Mutations in a minibinder against an ABC transporter ATPase

The target is an ABC transporter ATPase, or one domain of it: MKKMIIEVSNLSKVVDLLNTELTILRNIDLYIEEGEFVSIMGASGSGKSSLISILSGLDKNYTGNVKVCGENLSKLTDDELAEYRNRKIGIVFQSFNLITSMSVEENIKLPLIFSDNKDYKIVDKMIKKVGLTSKTKNNIKQLSGGEKQRVAISRALVCSPNILFADEPTGSLDSTNSHAIMKLFKNINNEYGTTIVMVTHDIQMAEYSDRIISIKDGTIIK

The starting design is a 66-residue minibinder: MEIKDLSLKVRRKIYDAVMAGNPEKAKKIAKKEGIDVDDYKDPEEVSERLARLIYEDHFGKYKDFR

Backbone model:
Amino acid sequence: MKKMIIEVSNLSKVVDLLNTELTILRNIDLYIEEGEFVSIMGASGSGKSSLISILSGLDKNYTGNVKVCGENLSKLTDDELAEYRNRKIGIVFQSFNLITSMSVEENIKLPLIFSDNKDYKIVDKMIKKVGLTSKTKNNIKQLSGGEKQRVAISRALVCSPNILFADEPTGSLDSTNSHAIMKLFKNINNEYGTTIVMVTHDIQMAEYSDRIISIKDGTIIK
Amino acid sequence: MEIKDLSLKVRRKIYDAVMAGNPEKAKKIAKKEGIDVDDYKDPEEVSERLARLIYEDHFGKYKDFR
């Protein structure tokens, strides 16, 4: 029997803009198995970023049923949802969201502040995994875009999440670095069995995944 | 009020906003809790400073006293 790590049914999101309702997501049904590498592909405005924000626990404003890593996200308190984000998932963004006044090592250690695990040896292991050992003490400002994304990936993995969410992870990178990052995602998925859910508008990046799910105008398309 | 006076739960909420790329939310949470952030005009600078303070409170102070 296949184990589902993401189970979404009847997910809708509507926002109110000056008394005009805008439907961002409409009756999304989505099922992802543990260990899959899945891409959600769509154009700007398709709802893909809103979907990943909901699944990652960053956006609570929706209707429907969302179960991720065995957690029904709509039933979690704010504190429980923060714990879900810290323990169960890692998130990587197009804009990196690194603390530019901190070193590589310092950025990767940040999530461990809120973890029960006090074994900080994992930090050096993650830095090595992404090929940044020689840059451990470097300030983020000294890094290329590809190196910054490798730091973000290490930070996202440091608490050993069950799922890695990636929002346009190569959107700010040149072609060579984009392919290198995607190969790193494949390696993480293969070596650790980590489920990866990536949103992208780029078919060449999406083709690295095991399965591509298309989204348009807030709906999943076959 | 200083970062060290905040509960771990509140510091986590500030951290989550920083990591999500939402410096305005990080600033709002810190300000609501009485953290003086008015010296930093740019929300992104506030976000950077808050992350640094959370880090240093947890890791950096131990070496100076122990």

All structures and binding outcomes described here are computed, not measured.

With E48R and F59Y, both in binder helix 3, the modelled complex seems more loosely bound. E48 hydrogen-bonds to the backbones and side chains of target T100 and S101, whereas R48 bonds only to the T100 side chain. This loss may outweigh the bond that Y59 adds to the backbone of target K109. The starting sequence remains the working design.

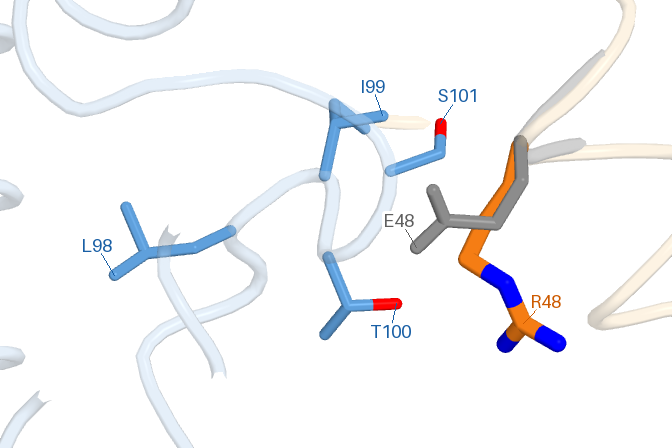
E48R is shown near target T100 and S101, with the old side chain gray, the new one orange and target residues blue. Dashes in these pictures mark polar contacts in a single prediction; some don't hold up in repeat predictions, and the text doesn't count them.

Variant K9E/Y55R has far lower predicted affinity than the working design and is dropped. In helix 1, K9E turns a salt bridge with target D79 into a meeting of like charges. R55 puts a charge against hydrophobic target M102 and L110, where the tyrosine lay, and pairs with target E106 in place of binder R52. Either change could be costly.

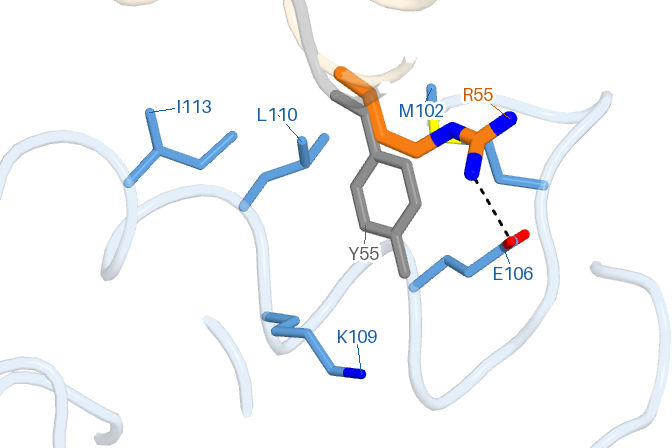
Y55R is shown with target M102, E106 and L110.

Once D16Y and M19L enter helix 1, predicted binding is about the same, and neither is kept. Y16 trades a salt bridge with target R85 for a hydrogen bond to N86, while L19 adds contact with target F93. Gains and losses may cancel.

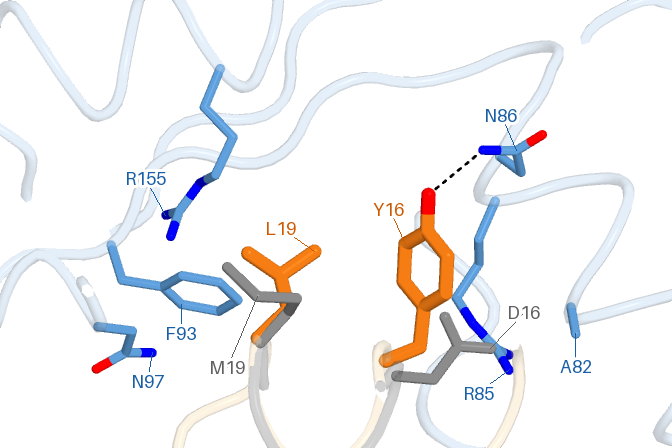
M19L and D16Y are shown with target R85, N86, F93 and R155.

The K13R/Y55L variant's computed affinity sinks below that of the working design, which stands. R13 preserves the salt bridge to target D79, although binder K9 loses its own. L55 touches the same target residues as the tyrosine, but may cover them less well than a flat ring.

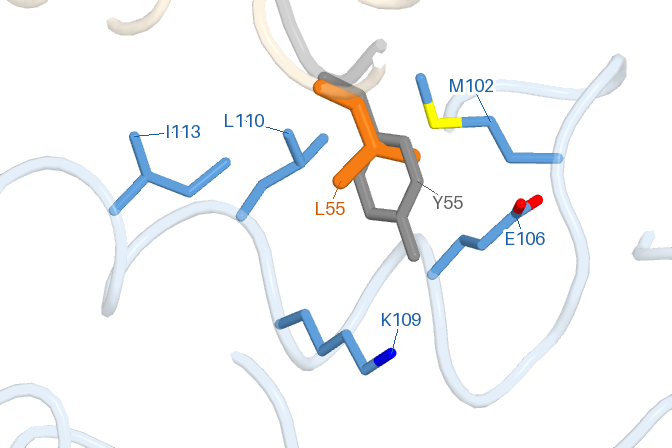
Y55L is shown with target M102, E106 and L110.

The R12M/E48N variant's predicted grip is tighter than before, and it becomes the working design. In helix 1, M12 gives up arginine's bonds to target E83 and the F114 backbone, but lies against A82, N86 and F114. The shorter, neutral N48 still hydrogen-bonds to target T100, which binder E44 now also engages. The credit cannot be divided between the mutations.

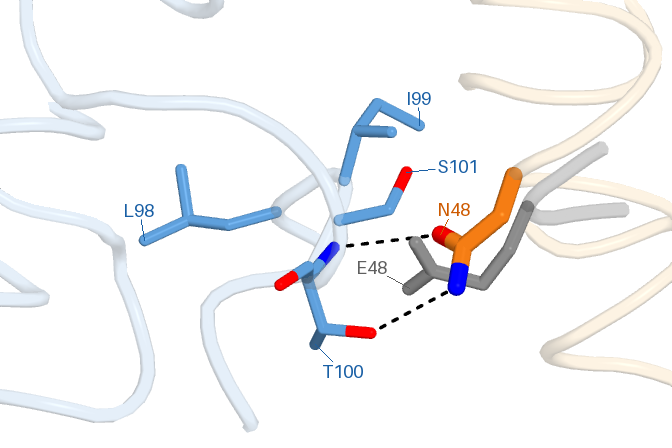
E48N is shown with target T100 and S101.

Owing to N48S and Y55N, the modelled complex weakens greatly, and both are discarded. S48 appears too short to hold the hydrogen bonds to target T100. The small, polar N55 reaches target L110 and I113 but lets go of M102, E106 and K109, the last of which hydrogen-bonds to the tyrosine in the working design.

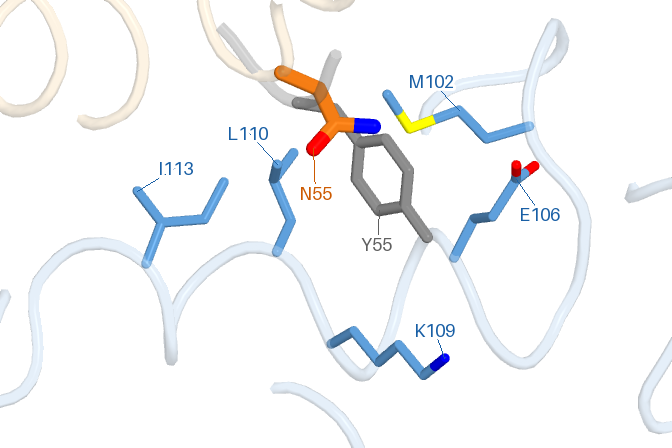
Y55N is shown with target M102, K109, L110 and I113.

With M12R and R52D, the predicted complex seems more loosely bound, so the working design is unchanged. R12 regains its bond to the target F114 backbone, but not its salt bridge to E83. In helix 3, D52 loses arginine's salt bridge to target E106 and its contact with M102; an acid probably suits the neighborhood of E106 poorly.

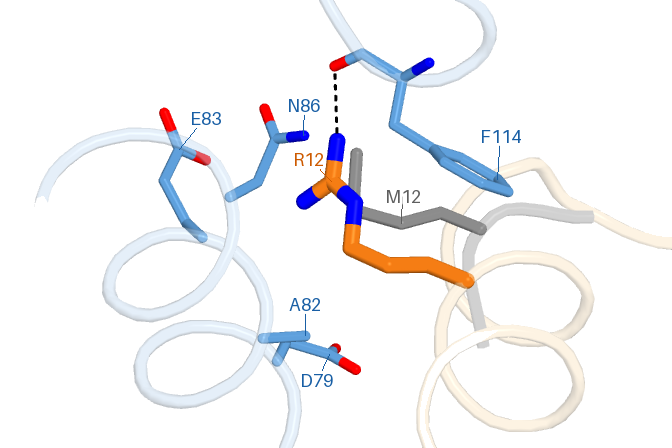
M12R is shown with target A82, E83 and F114.

Variant D16N/E44K has lower computed affinity and is set aside. Neutral N16 reduces the salt bridge with target R85 to a hydrogen bond, and K44, in helix 3, loses the glutamate's hold on target T100.

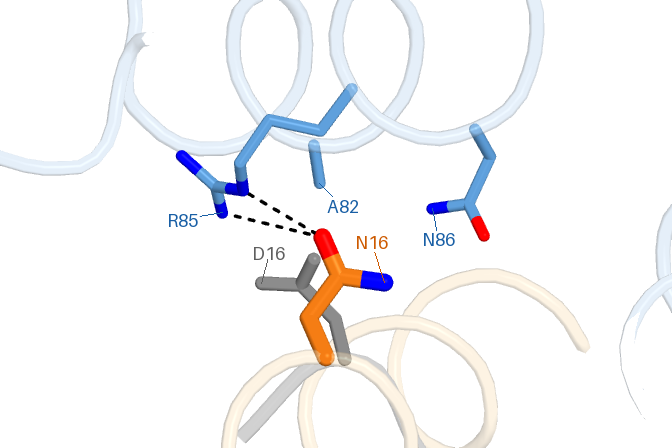
D16N is shown with target A82, R85 and N86.

Once Y15F and M19Q are introduced, the binder is predicted to be neither much tighter nor much weaker, and the pair is not adopted. In helix 1, F15 rests on target L110, P111 and F114 as the tyrosine does, suggesting that the hydroxyl is dispensable. Q19 adds a hydrogen bond to target R155 without evident net benefit.

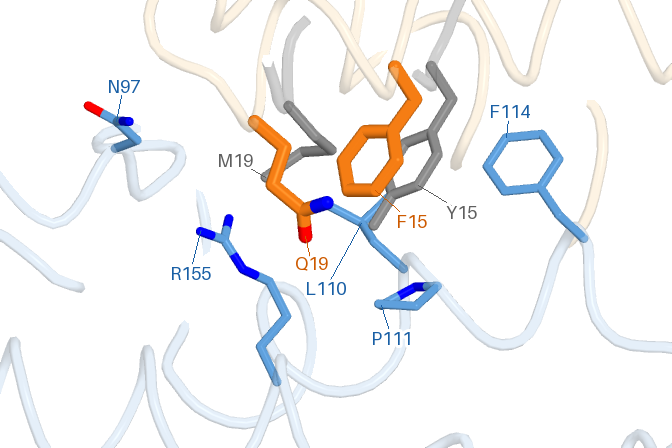
Y15F and M19Q are shown with target L110, P111, F114 and R155.

The M19Q/A51Y variant's expected affinity falls far below that of the working design, which is retained. Q19 now loses contact with target R155. In helix 3, Y51 puts a large ring where a methyl group meets target I99, and binder R52 and I54 lose packing. Since M19Q was tolerated before, crowding at position 51 is the likelier cause.

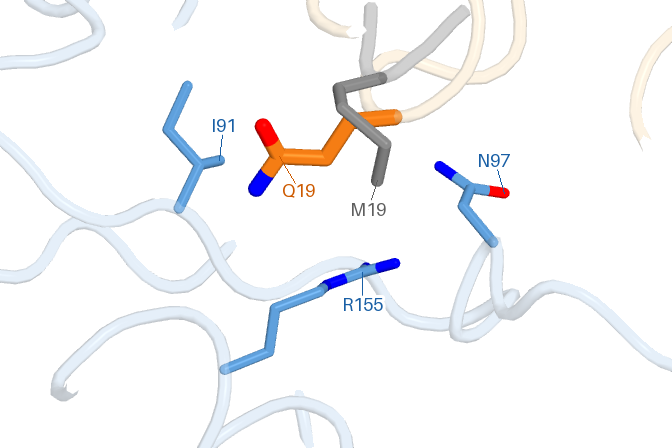
M19Q is shown with target N97 and R155.

The M19P/Y55I variant's modelled grip is much looser, and it is dropped. P19 keeps the backbone bond to target N97 but leaves R155, and proline may distort helix 1. I55 stays on target M102 and L110 but cannot form the tyrosine's hydrogen bond to K109.

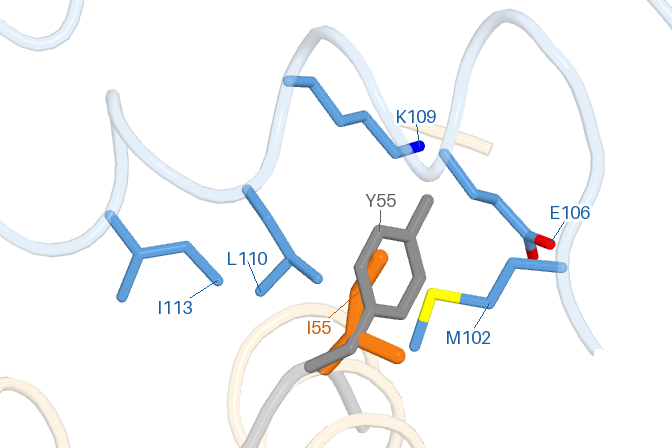
Y55I is shown with target M102, K109 and L110.

Owing to A20T and K63P, the predicted complex strengthens, and both join the working design. In helix 1, T20 settles against target L58, which alanine only grazes. Loop position 63 makes no lasting target contact either way, but proline may stiffen the loop, as neighboring binder D64 gains a salt bridge to target K109 and contact with Y120.

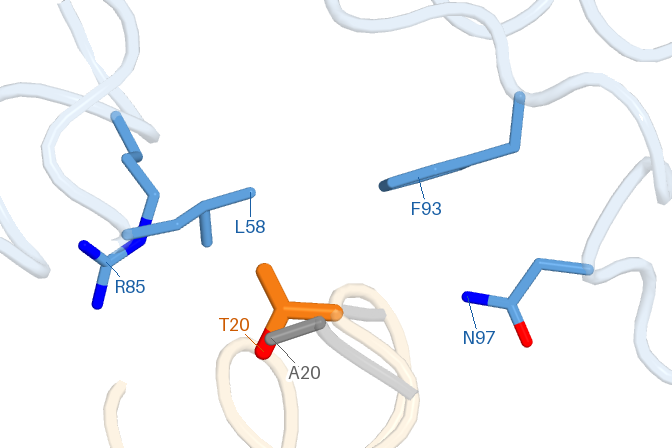
A20T is shown with target L58, F93 and N97.

With D16N and Y62W, the computed complex seems more loosely bound, and neither is retained. Loop residue 62 has no stable target contact before or after, while N16 again forfeits the salt bridge to target R85. The charge probably helps, although the earlier D16Y variant suggests that other contacts can compensate.

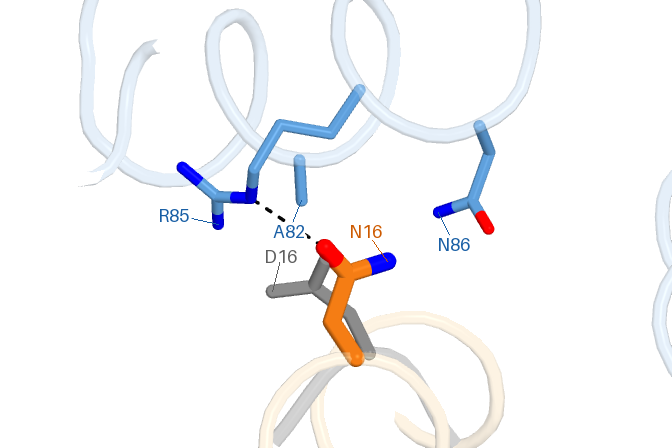
D16N is shown beside target R85.

Variant F59M/R66Q has predicted affinity similar to that of the working design and is not carried forward. M59 loses the ring's contacts with target K109, I113 and Y120, and terminal Q66 loses salt bridges to target E105 and D124. The backbones of binder F65 and Q66 now bond to target K109, but the contacts do not fully explain why so little changes.

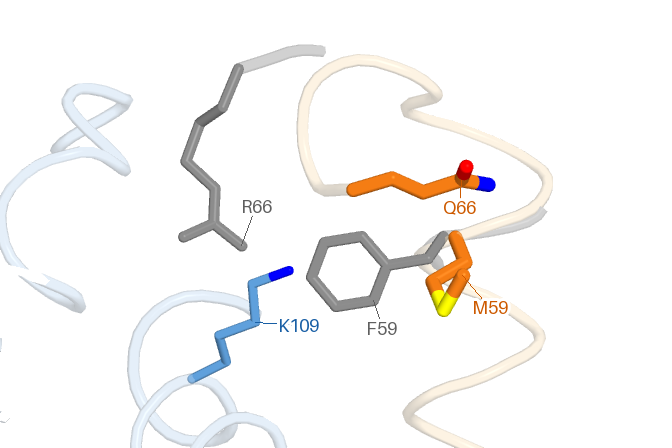
R66Q and F59M are shown near target K109, with the old binder superimposed on the new pose.

Once L8A and Y15M enter helix 1, the binder is predicted to bind more tightly and becomes the working design. A8 largely withdraws from target F114. M15 stays on target L110 and F114 but leaves P111, which binder M19 now covers. Flexible methionine may let this hydrophobic cluster fit better, though neither mutation is tested alone.

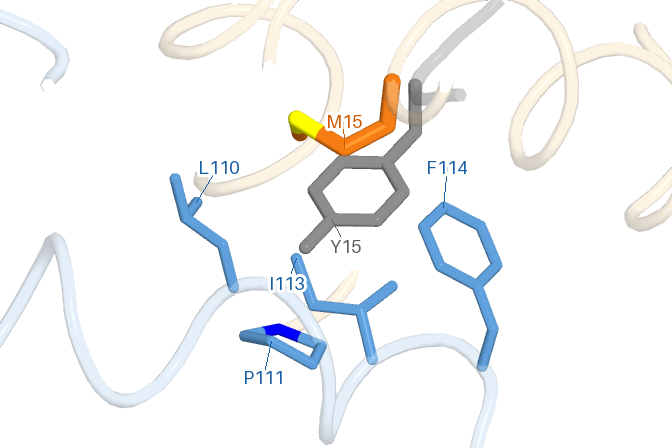
Y15M is shown with target L110, P111 and F114.

The M15H/Y55F variant's computed affinity drops below that of the working design, so both mutations are discarded. H15 still meets target L110 and F114 but is more polar, and binder M19 loses contact with target L110 and P111. F55 keeps the ring's packing but lacks the hydroxyl that bonds to target K109. Both changes may contribute.

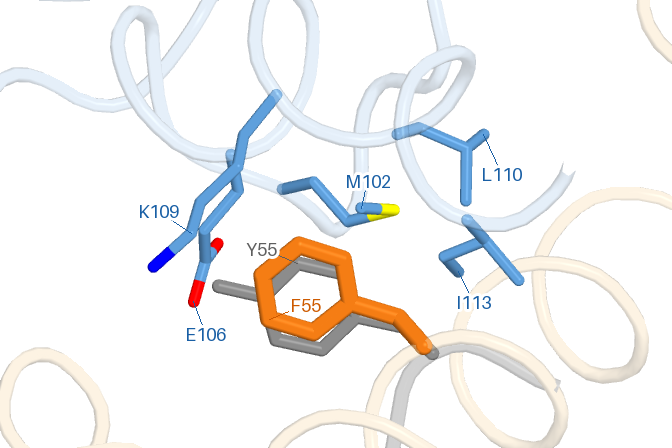
Y55F is shown with target M102, K109 and L110.

The A8V/F59Y variant's predicted grip is about as tight as before, and the working design stands. V8, like alanine, only brushes target F114. Y59 again adds a bond to the target K109 backbone, and its apparent neutrality here points to E48R as the liability in the first variant.

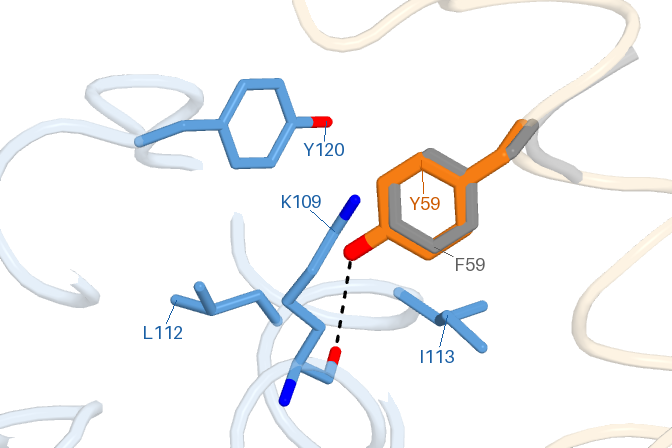
F59Y is shown with target K109, I113 and Y120.

The best design carries L8A, R12M, Y15M, A20T, E48N and K63P, and is predicted to bind far better than the start: MEIKDLSAKVRMKIMDAVMTGNPEKAKKIAKKEGIDVDDYKDPEEVSNRLARLIYEDHFGKYPDFR

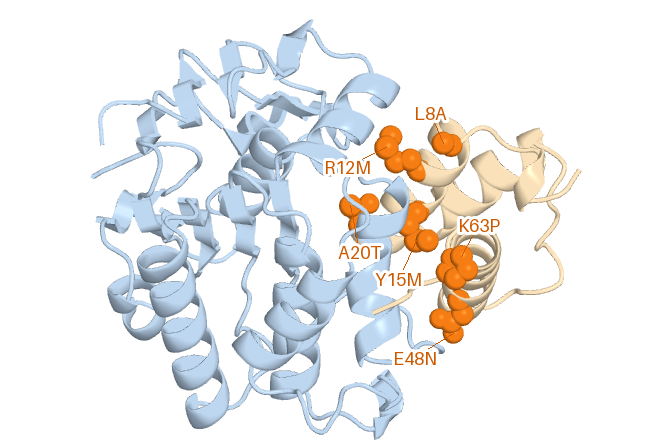
The final complex is shown with the target pale blue, the binder pale orange and side chains that differ from the start as orange spheres.

The predictions favor a binder that covers target M102, L110, P111, I113 and F114 with nonpolar surface. In helix 1 they favor methionines at 12 and 15, with threonine at 20 against target L58, although each arrives with a second mutation. Position 19 tolerates methionine, leucine or glutamine, and 8 can be small. In helix 3 they favor a small residue at 51 and tyrosine at 55; every variant replacing Y55 fares worse, whereas 59 is permissive.

Around this core, the models favor binder N48 and E44 bonding to target T100, binder D16 facing target R85, binder R52 facing target E106, basic residues at 9 and 13 near target D79, and possibly proline at 63. They argue against reversing those charges, and against arginine or serine at 48, bulk at 51, histidine at 15 and proline at 19.